# Nanobody swaps against PurS

The target was PurS, a subunit of phosphoribosylformylglycinamidine synthase from Alphaproteobacteria.

Target sequence: MTIDVIIDIFPKKEVLNPETEAVKKTLSNLGYKNIDELVLSKQIKLSFKNLNEEDCIYQSKLMCDQILVNTNIQDYEISLLKKD

Starting nanobody, numbered sequentially: DVQLVESGGGLVQPGGSLRLSCAASGRVYSVGPKGWFRQAPGKAREFVVAINYFDGTYDAVSLEGRFTISRDNAKNTVYLQINSLRPEDTAVYYCASTDTYRSYPTPGASDYMYWGQGTLVTVSS

Modelled complex:
Amino acid sequence: MTIDVIIDIFPKKEVLNPETEAVKKTLSNLGYKNIDELVLSKQIKLSFKNLNEEDCIYQSKLMCDQILVNTNIQDYEISLLKKD
Amino acid sequence: DVQLVESGGGLVQPGGSLRLSCAASGRVYSVGPKGWFRQAPGKAREFVVAINYFDGTYDAVSLEGRFTISRDNAKNTVYLQINSLRPEDTAVYYCASTDTYRSYPTPGASDYMYWGQGTLVTVSS
Repeated sequence: MTIDVIIDIFPKKEVLNPETEAVKKTLSNLGYKNIDELVLSKQIKLSFKNLNEEDCIYQSKLMCDQILVNTNIQDYEISLLKKD
Repeated sequence: DVQLVESGGGLVQPGGSLRLSCAASGRVYSVGPKGWFRQAPGKAREFVVAINYFDGTYDAVSLEGRFTISRDNAKNTVYLQINSLRPEDTAVYYCASTDTYRSYPTPGASDYMYWGQGTLVTVSS
């Protein structure tokens, strides 16, 4: 029995992200003038064996806080994939 | 599909206290934040307080800690305790929830997928 978790990791709104700013500037110079917001993010999928949903989310949170996410400059979201 | 139903609103005097309830029905396996919002007549809906599944609570600073959220997972119910009621607390109070755990505070109404129909709290002497 497995439970799948999706983790989305992205820059905090209040922190400048140089990569994002460089991409936005380049797109503006190429003529893309109607972009309101651009966000660069990373997605991680985890599969857990023999854990309930709450523990899967909790362990994912611990992994994010310990290593997967730089919490000084990034935020994250964790979702469960629903089974058929 | 989640349905949220608020209850516990009514008429109270200034300085009083009131506890609102938000019962969830349908699928309630959401690990996302649960929150309370309010809307006074003629005003925009505003954030009151939220509880994160693991990280505790977040409240609106302007409310000076008079609003406390709690939950009872066995009953699929979220509560709002309102203390030291003031006339400006008169509003329709809404509970809200979403399915996604978030590492950050969720004070925006757009952070929530499911909403109750609201319960009216009136504060007058």

Nothing was measured in a lab: the structures were computed, and each effect was judged by a prediction model's score for the interface.

## Design 1: Arg27 to Glu, Arg102 to Tyr, Ser103 to Leu

The starting nanobody was the first template, the running best against which swaps were compared. Its Arg27 grazed target Lys82, Arg102 formed a salt bridge with target Glu77, and Ser103 hydrogen-bonded to target Asp75 and Tyr76.

The swaps were predicted to weaken binding sharply. No reliable pose emerged, though losing two polar CDR3 side chains beside acidic target residues was a plausible cause.

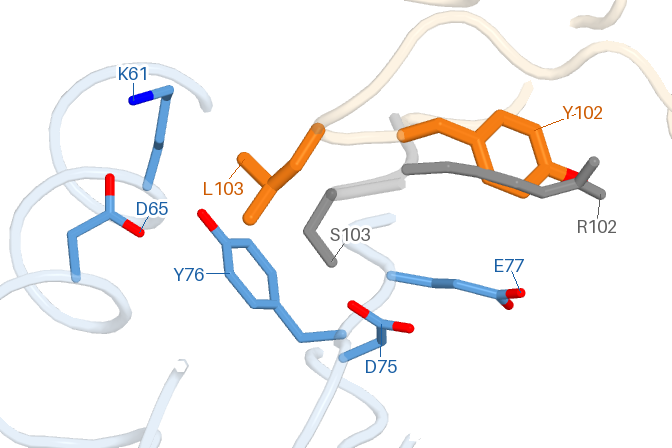
Ser103 to Leu and Arg102 to Tyr, overlaid on the template's pose near target Asp75, Tyr76 and Glu77, with old side chains gray, new ones orange and target residues blue. The close-ups each come from a single predicted structure, whose polar contacts are dashed; the description keeps to bonds found in a majority of the models.

## Design 2: Phe54 to Met, Asp55 to Pro, Arg102 to Gly

In CDR2, Phe54 rested against the target's helical Ile57, Tyr58 and Lys61, and Asp55 paired with that lysine. Arg102 paired with target Glu77.

This design was far inferior by the score and could not be placed with confidence. An aromatic ring and two salt bridges had gone together, so no single loss could be blamed.

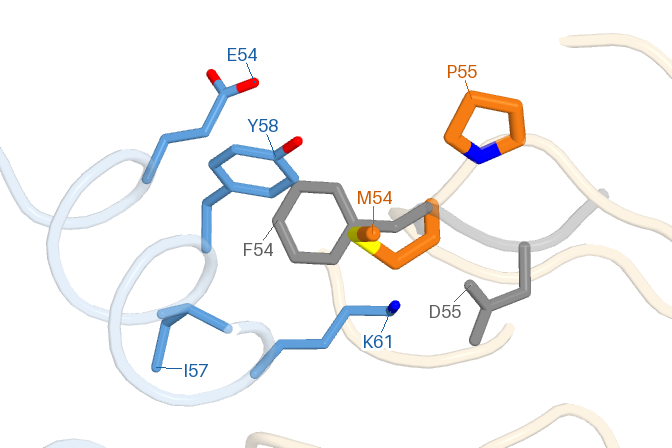
Phe54 to Met and Asp55 to Pro, overlaid on the template's pose near target Ile57, Tyr58 and Lys61.

## Design 3: Thr98 to Ser, Thr100 to Val

Thr98 had no stable target contact, while Thr100 lay against target Glu77 and hydrogen-bonded to target Ser79.

The pair was predicted to boost binding and became the template. Ser98 stayed off the target, and Val100 kept the Glu77 contact without the hydrogen bond. Valine, shaped like threonine but nonpolar, may have suited the glutamate's carbon stem, although neither swap was tested alone.

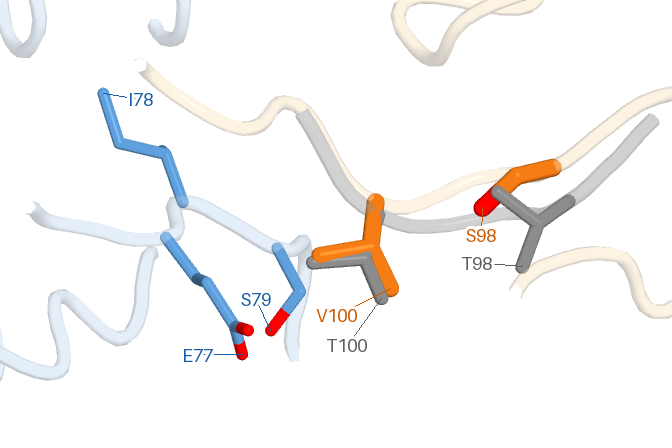
Thr100 to Val and Thr98 to Ser, with target Glu77, Ile78 and Ser79.

## Design 4: Pro107 to Asp, Gly108 to Lys

Neither CDR3 residue had a lasting hold on the target.

Predicted binding was essentially unchanged, and the template stayed. Asp107 made no contact, while Lys108 came near the like-charged target Lys13 at no evident net cost.

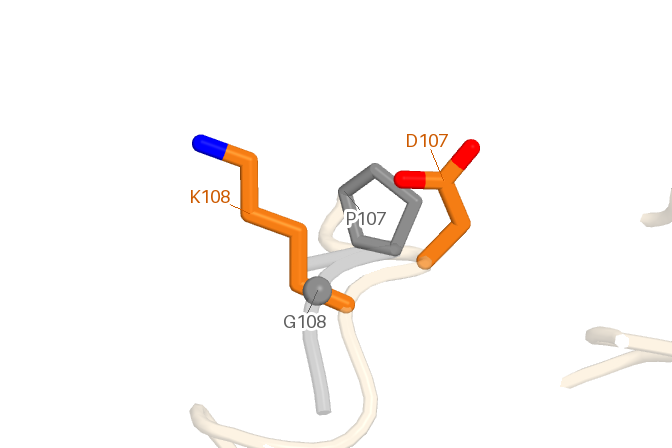
Gly108 to Lys and Pro107 to Asp, with no target residue close enough to draw.

## Design 5: Arg27 to Lys, Asp55 to Pro

Arg27 had no consistent partner in this template, and Asp55 formed a salt bridge with target Lys61.

The design scored level with the template and was set aside. Lys27 remained free, Pro55 hydrogen-bonded to Lys61 through its backbone, and binder Phe54 gained contacts with target Glu54 and Ile57. The salt bridge therefore seemed replaceable.

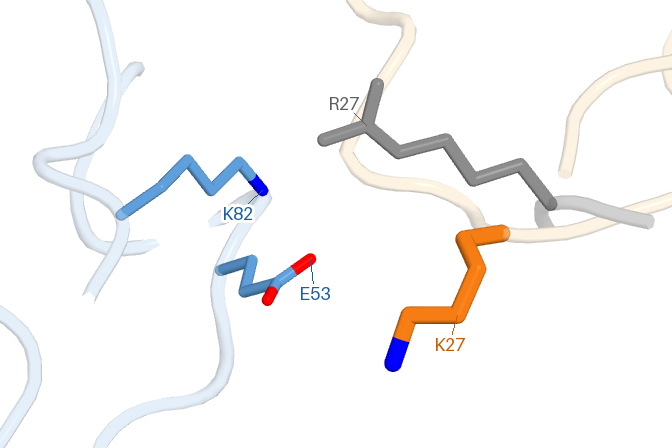
Arg27 to Lys, with target Glu53 and Lys82.

## Design 6: Tyr29 to Lys, Arg102 to Lys, Ser103 to Ala

Tyr29 brushed target Glu53, Arg102 paired with target Glu77, and Ser103 hydrogen-bonded to target Asp75 and Tyr76.

These swaps were predicted to diminish binding greatly. Lys29 skimmed target Leu80 and Lys102 preserved the salt bridge, but Ala103 only leaned on Tyr76. The lost hydrogen bonds at 103 were the most visible suspect.

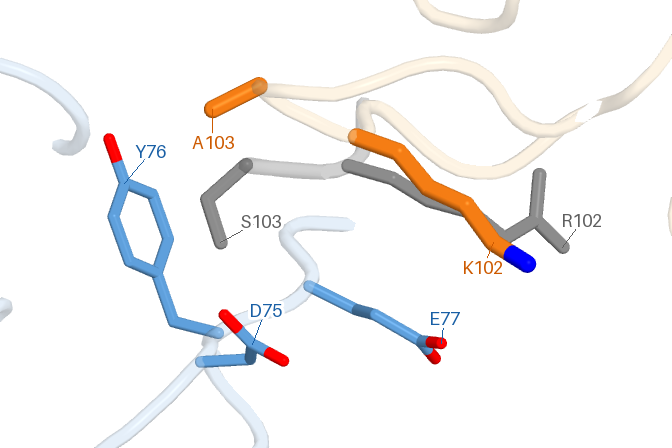
Ser103 to Ala and Arg102 to Lys, with target Asp75, Tyr76 and Glu77.

## Design 7: Phe54 to Leu, Tyr101 to Asp, Arg102 to Lys

Phe54 touched target Tyr58 and Lys61, and Arg102 paired with target Glu77. Tyr101 nestled against target Lys61, Tyr76 and Ile78, sharing a backbone hydrogen bond with the last.

By the score, the result was greatly inferior. It had no dependable pose, perhaps because two rings were gone and a charged aspartate suited Tyr101's largely hydrophobic site poorly.

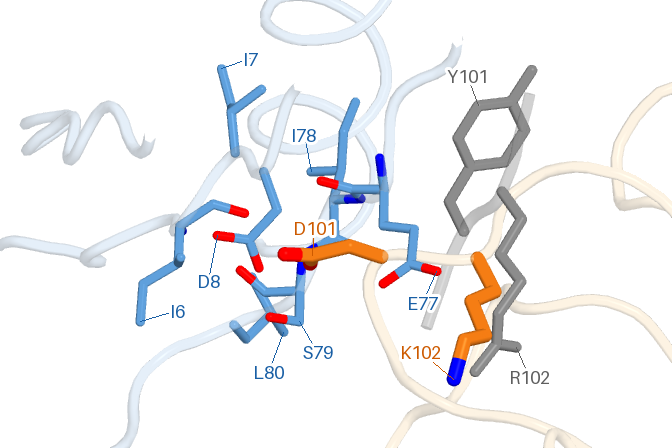
Tyr101 to Asp and Arg102 to Lys, overlaid on the template's pose near target Asp8, Glu77 and Ile78.

## Design 8: Val31 to Glu, Val100 to Leu

Val31 in CDR1 sat against target Ile57, and Val100 against target Glu77.

The pair was predicted to weaken binding severely, leaving the pose uncertain. A charge beside the oily isoleucine, extra bulk at 100, or both could have been responsible.

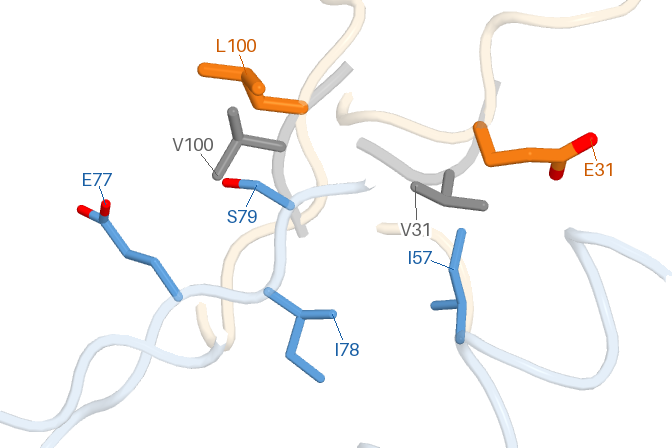
Val31 to Glu and Val100 to Leu, with target Ile57, Glu77 and Ile78.

## Design 9: Tyr53 to His, Ser103 to Asn

Binder Tyr53 touched and hydrogen-bonded to target Glu54, while Ser103 bonded to target Asp75 and Tyr76.

The score hardly moved, so the template stood. His53 reproduced the tyrosine's contacts. Asn103 touched Asp75 without bonding to it but kept both hydrogen bonds to the Tyr76 backbone, suggesting that another compact polar residue could serve.

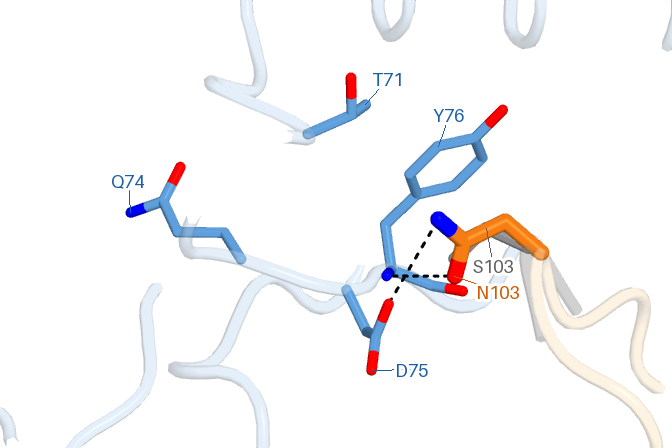
Ser103 to Asn, with target Gln74, Asp75 and Tyr76.

## Design 10: Tyr29 to Ser, Tyr53 to Phe

Tyr29 just reached target Glu53, and binder Tyr53 hydrogen-bonded to target Glu54.

Predicted binding held steady, and neither swap was kept. Ser29 lost touch with the target, while Phe53 lay against Glu54 and target Ile57. With the ring still in contact, the hydroxyl appeared dispensable.

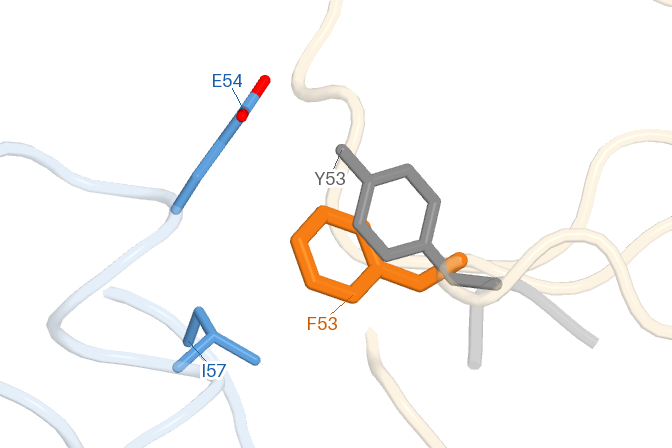
Tyr53 to Phe, with target Glu54 and Ile57.

## Design 11: Val28 to Ile, Pro105 to Lys, Pro107 to Asp

None of these residues engaged the target consistently.

The trio was superior by the score and became the template. The new residues also stayed clear, and binder Tyr53 stopped resting on target Glu54, so contacts did not explain the gain. Replacing two prolines may have let CDR3 settle differently.

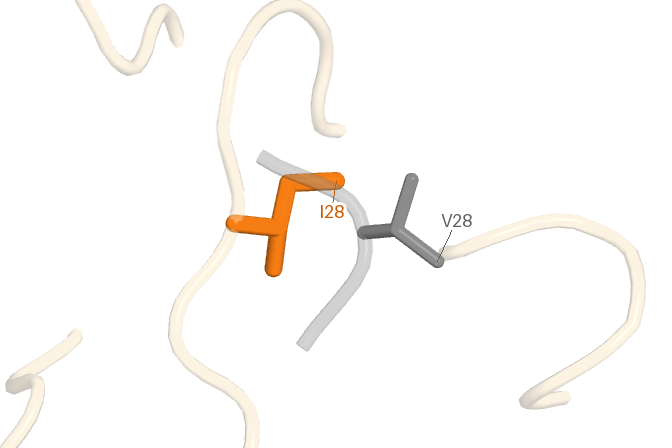
Val28 to Ile, with the previous binder overlaid on the new pose and no target residue close enough to draw.

## Design 12: Val31 to Ile, Asp99 to Asn, Arg102 to Ser

Val31 touched target Ile57, Asp99 skimmed target Ile78, Ser79 and Lys82, and Arg102 paired with target Glu77.

The design tied with the template and was not adopted. Ile31 reached both Ile57 and Ile78, Asn99 brushed Ser79, and Ser102 only grazed target Tyr76 and Glu77. Binder Val100 and Tyr104 gained contacts with Ser79 and Glu77, respectively. Either the salt bridge mattered little or the added packing offset its loss.

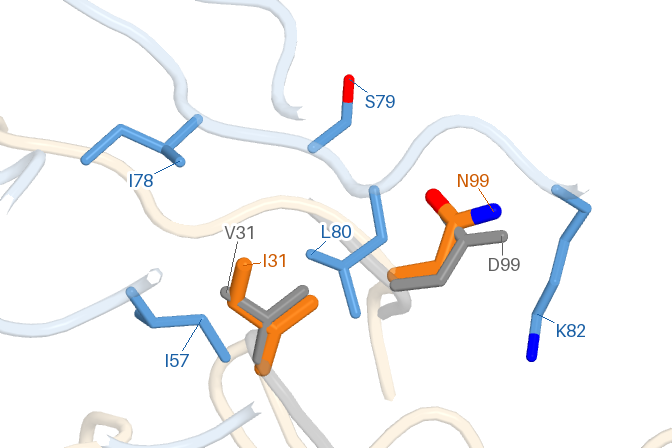
Val31 to Ile and Asp99 to Asn, with target Ile57, Ile78, Ser79 and Lys82.

## Design 13: Arg27 to Asp, Tyr29 to Ile

Neither CDR1 residue had a regular partner on the target.

No real change in binding was predicted, and the template remained. Asp27 made no contact and Ile29 met target Lys82, consistent with a tolerant edge of the interface.

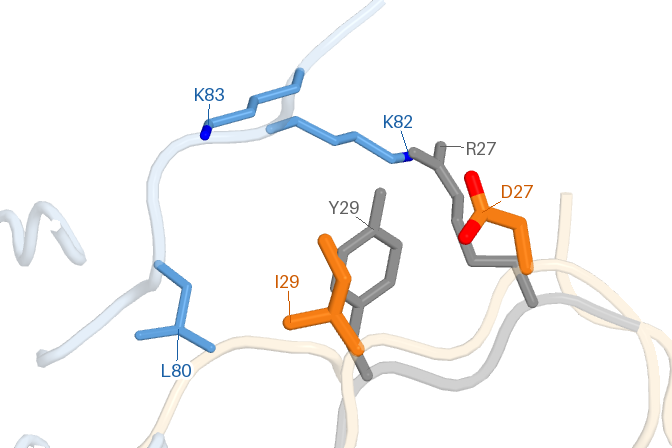
Tyr29 to Ile and Arg27 to Asp, with target Leu80, Lys82 and Lys83.

## Design 14: Tyr101 to Val, Ser103 to Asn

Tyr101 contacted target Lys61, Tyr76 and Ile78, and Ser103 bonded to target Asp75 and Tyr76.

This pair was predicted to diminish binding. Val101 kept the backbone bond to Ile78 but traded the ring's three contacts for target Ile57, which binder Tyr53 no longer touched. New contacts from binder Tyr29 and Tyr104 did not compensate. Asn103 retained the hydrogen bonds and had been tolerated in design 9, making the missing ring the likelier cause.

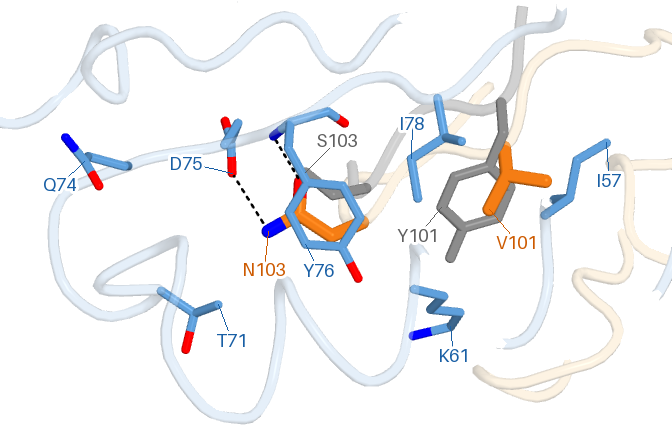
Tyr101 to Val and Ser103 to Asn, with target Ile57, Lys61, Asp75, Tyr76 and Ile78.

## Design 15: Tyr53 to Asn, Phe54 to Val, Tyr101 to Asn

Tyr53 rested on target Ile57, Phe54 on target Tyr58 and Lys61, and Tyr101 on target Lys61, Tyr76 and Ile78.

The design proved far inferior by the score, with no trustworthy pose. Shrinking three aromatic residues probably removed too much of the surface covering the target's helix and neighbouring strand.

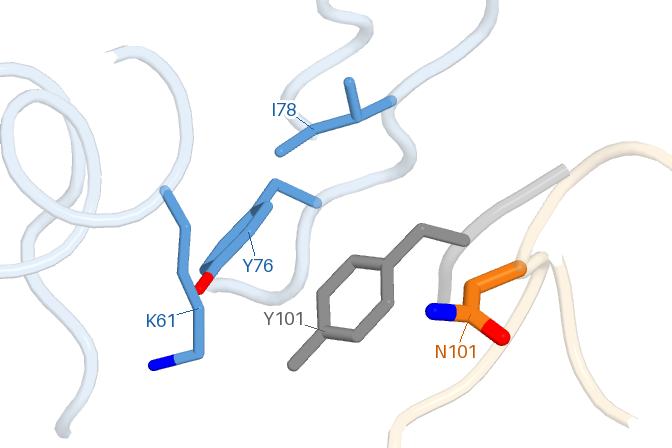
Tyr101 to Asn, overlaid on the template's pose near target Lys61, Tyr76 and Ile78.

## Design 16: Val31 to Pro, Tyr101 to His, Arg102 to Tyr

Val31 met target Ile57, Tyr101 spanned target Lys61, Tyr76 and Ile78, and Arg102 paired with target Glu77.

The swaps were predicted to weaken binding drastically, and the pose was unresolved. Proline may have distorted CDR1, or the smaller, more polar histidine may have filled the tyrosine's site poorly; Tyr102 could also have contributed.

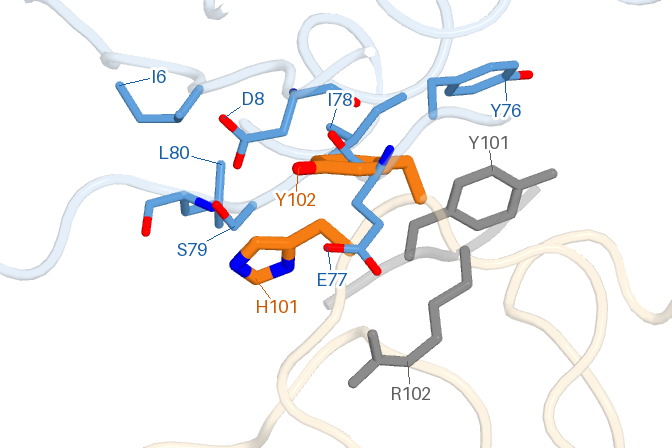
Tyr101 to His and Arg102 to Tyr, overlaid on the template's pose near target Tyr76, Glu77 and Ile78.

## Design 17: Ser103 to Ile, Tyr104 to Arg

Ser103 bonded to target Asp75 and Tyr76. Tyr104 lay against target Phe10 and Asp75 and hydrogen-bonded to target Glu77.

Together the swaps were predicted to diminish binding steeply. Ile103 touched both former partners but kept only the backbone-to-backbone bond with Tyr76. Arg104 found no stable contact despite the nearby acids, suggesting that opposite charge could not replace the ring's fit.

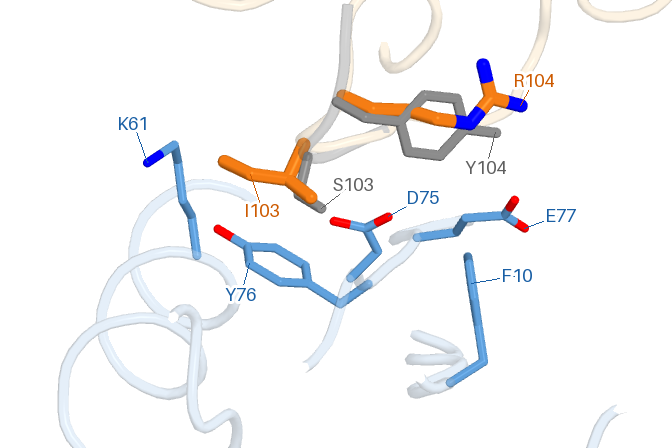
Ser103 to Ile and Tyr104 to Arg, with target Phe10, Asp75, Tyr76 and Glu77.

## Design 18: Pro33 to Asp, Asp111 to Tyr

Neither Pro33 in CDR1 nor Asp111 in CDR3 maintained contact with the target.

The pair was predicted to strengthen binding and became the template. Both new residues stayed off the target, but binder Ser30 gained a hydrogen bond to target Glu53, and Phe54 reached target Ile57. The benefit was probably indirect, through loop positioning.

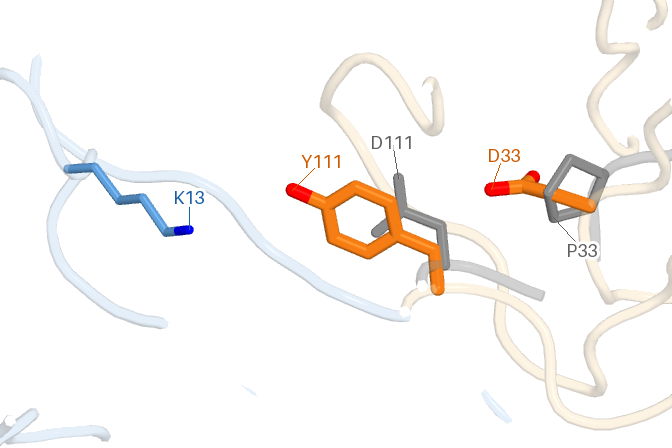
Asp111 to Tyr and Pro33 to Asp, with target Lys13.

## Design 19: Phe54 to Leu, Val100 to Ile, Arg102 to Lys

Phe54 covered target Ile57, Tyr58 and Lys61. Val100 and Arg102 both touched target Glu77, the arginine through a salt bridge.

This design was markedly inferior by the score. Ile100 kept its contact, but Leu54 reached only Lys61, Lys102 lost the salt bridge, and binder Ser30 lost its bond to target Glu53. Since design 12 had managed without that bridge, reduced coverage of the helix was the stronger suspect.

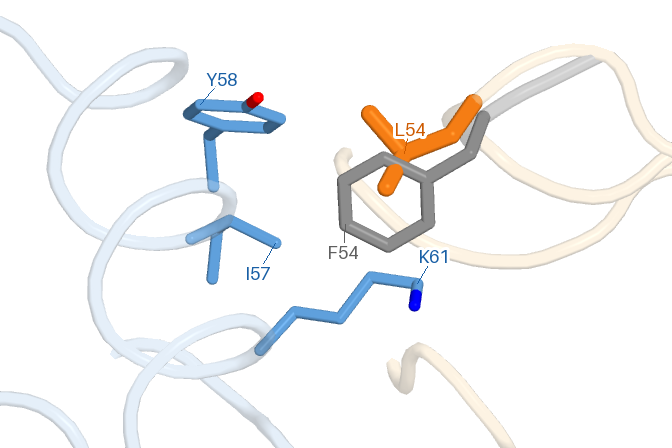
Phe54 to Leu, with target Ile57, Tyr58 and Lys61.

## The resulting nanobody

Design 18 was the best overall, far superior to the start by the score and with a confidently predicted interface. It carried Val28 to Ile, Pro33 to Asp, Thr98 to Ser, Thr100 to Val, Pro105 to Lys, Pro107 to Asp and Asp111 to Tyr.

Final sequence: DVQLVESGGGLVQPGGSLRLSCAASGRIYSVGDKGWFRQAPGKAREFVVAINYFDGTYDAVSLEGRFTISRDNAKNTVYLQINSLRPEDTAVYYCASSDVYRSYKTDGASYYMYWGQGTLVTVSS

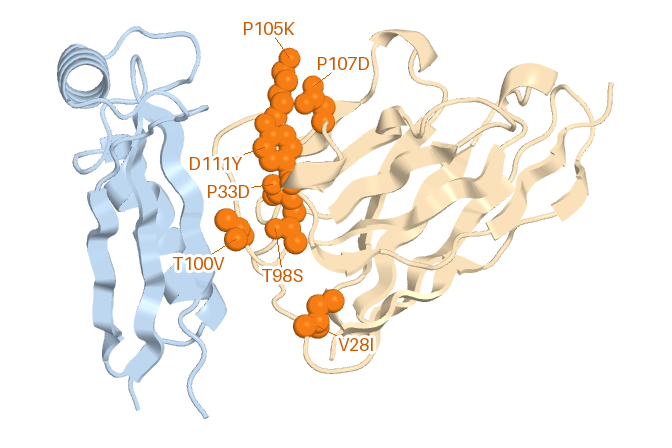
The whole final complex, with the target pale blue, the binder pale orange and side chains that differ from the start as orange spheres.

## What PurS wanted from a binder

The predictions favored aromatic binder residues at three places: Phe54 on the target helix at Ile57, Tyr58 and Lys61; Tyr101 between that helix and the strand at Tyr76 and Ile78; and Tyr104 against target Phe10, Asp75 and Glu77. Backbone hydrogen bonds from binder positions 101 and 103 fastened CDR3 to the strand.

They also favored serine or asparagine at binder position 103, valine or isoleucine at 31, and valine at 100. Position 53 accepted several rings, while 27, 29 and the salt bridge at 55 were flexible. Arg102 was the safest choice opposite target Glu77, though serine was tolerated once.

Changes to avoid were replacing the three key rings, putting a nonpolar residue at 103, placing glutamate or proline at 31, and enlarging 100, although each was tested only alongside other swaps. Of the seven retained swaps, only Val100 directly engaged the target, so the predictions favored preserving the contact core and varying the loop residues around it.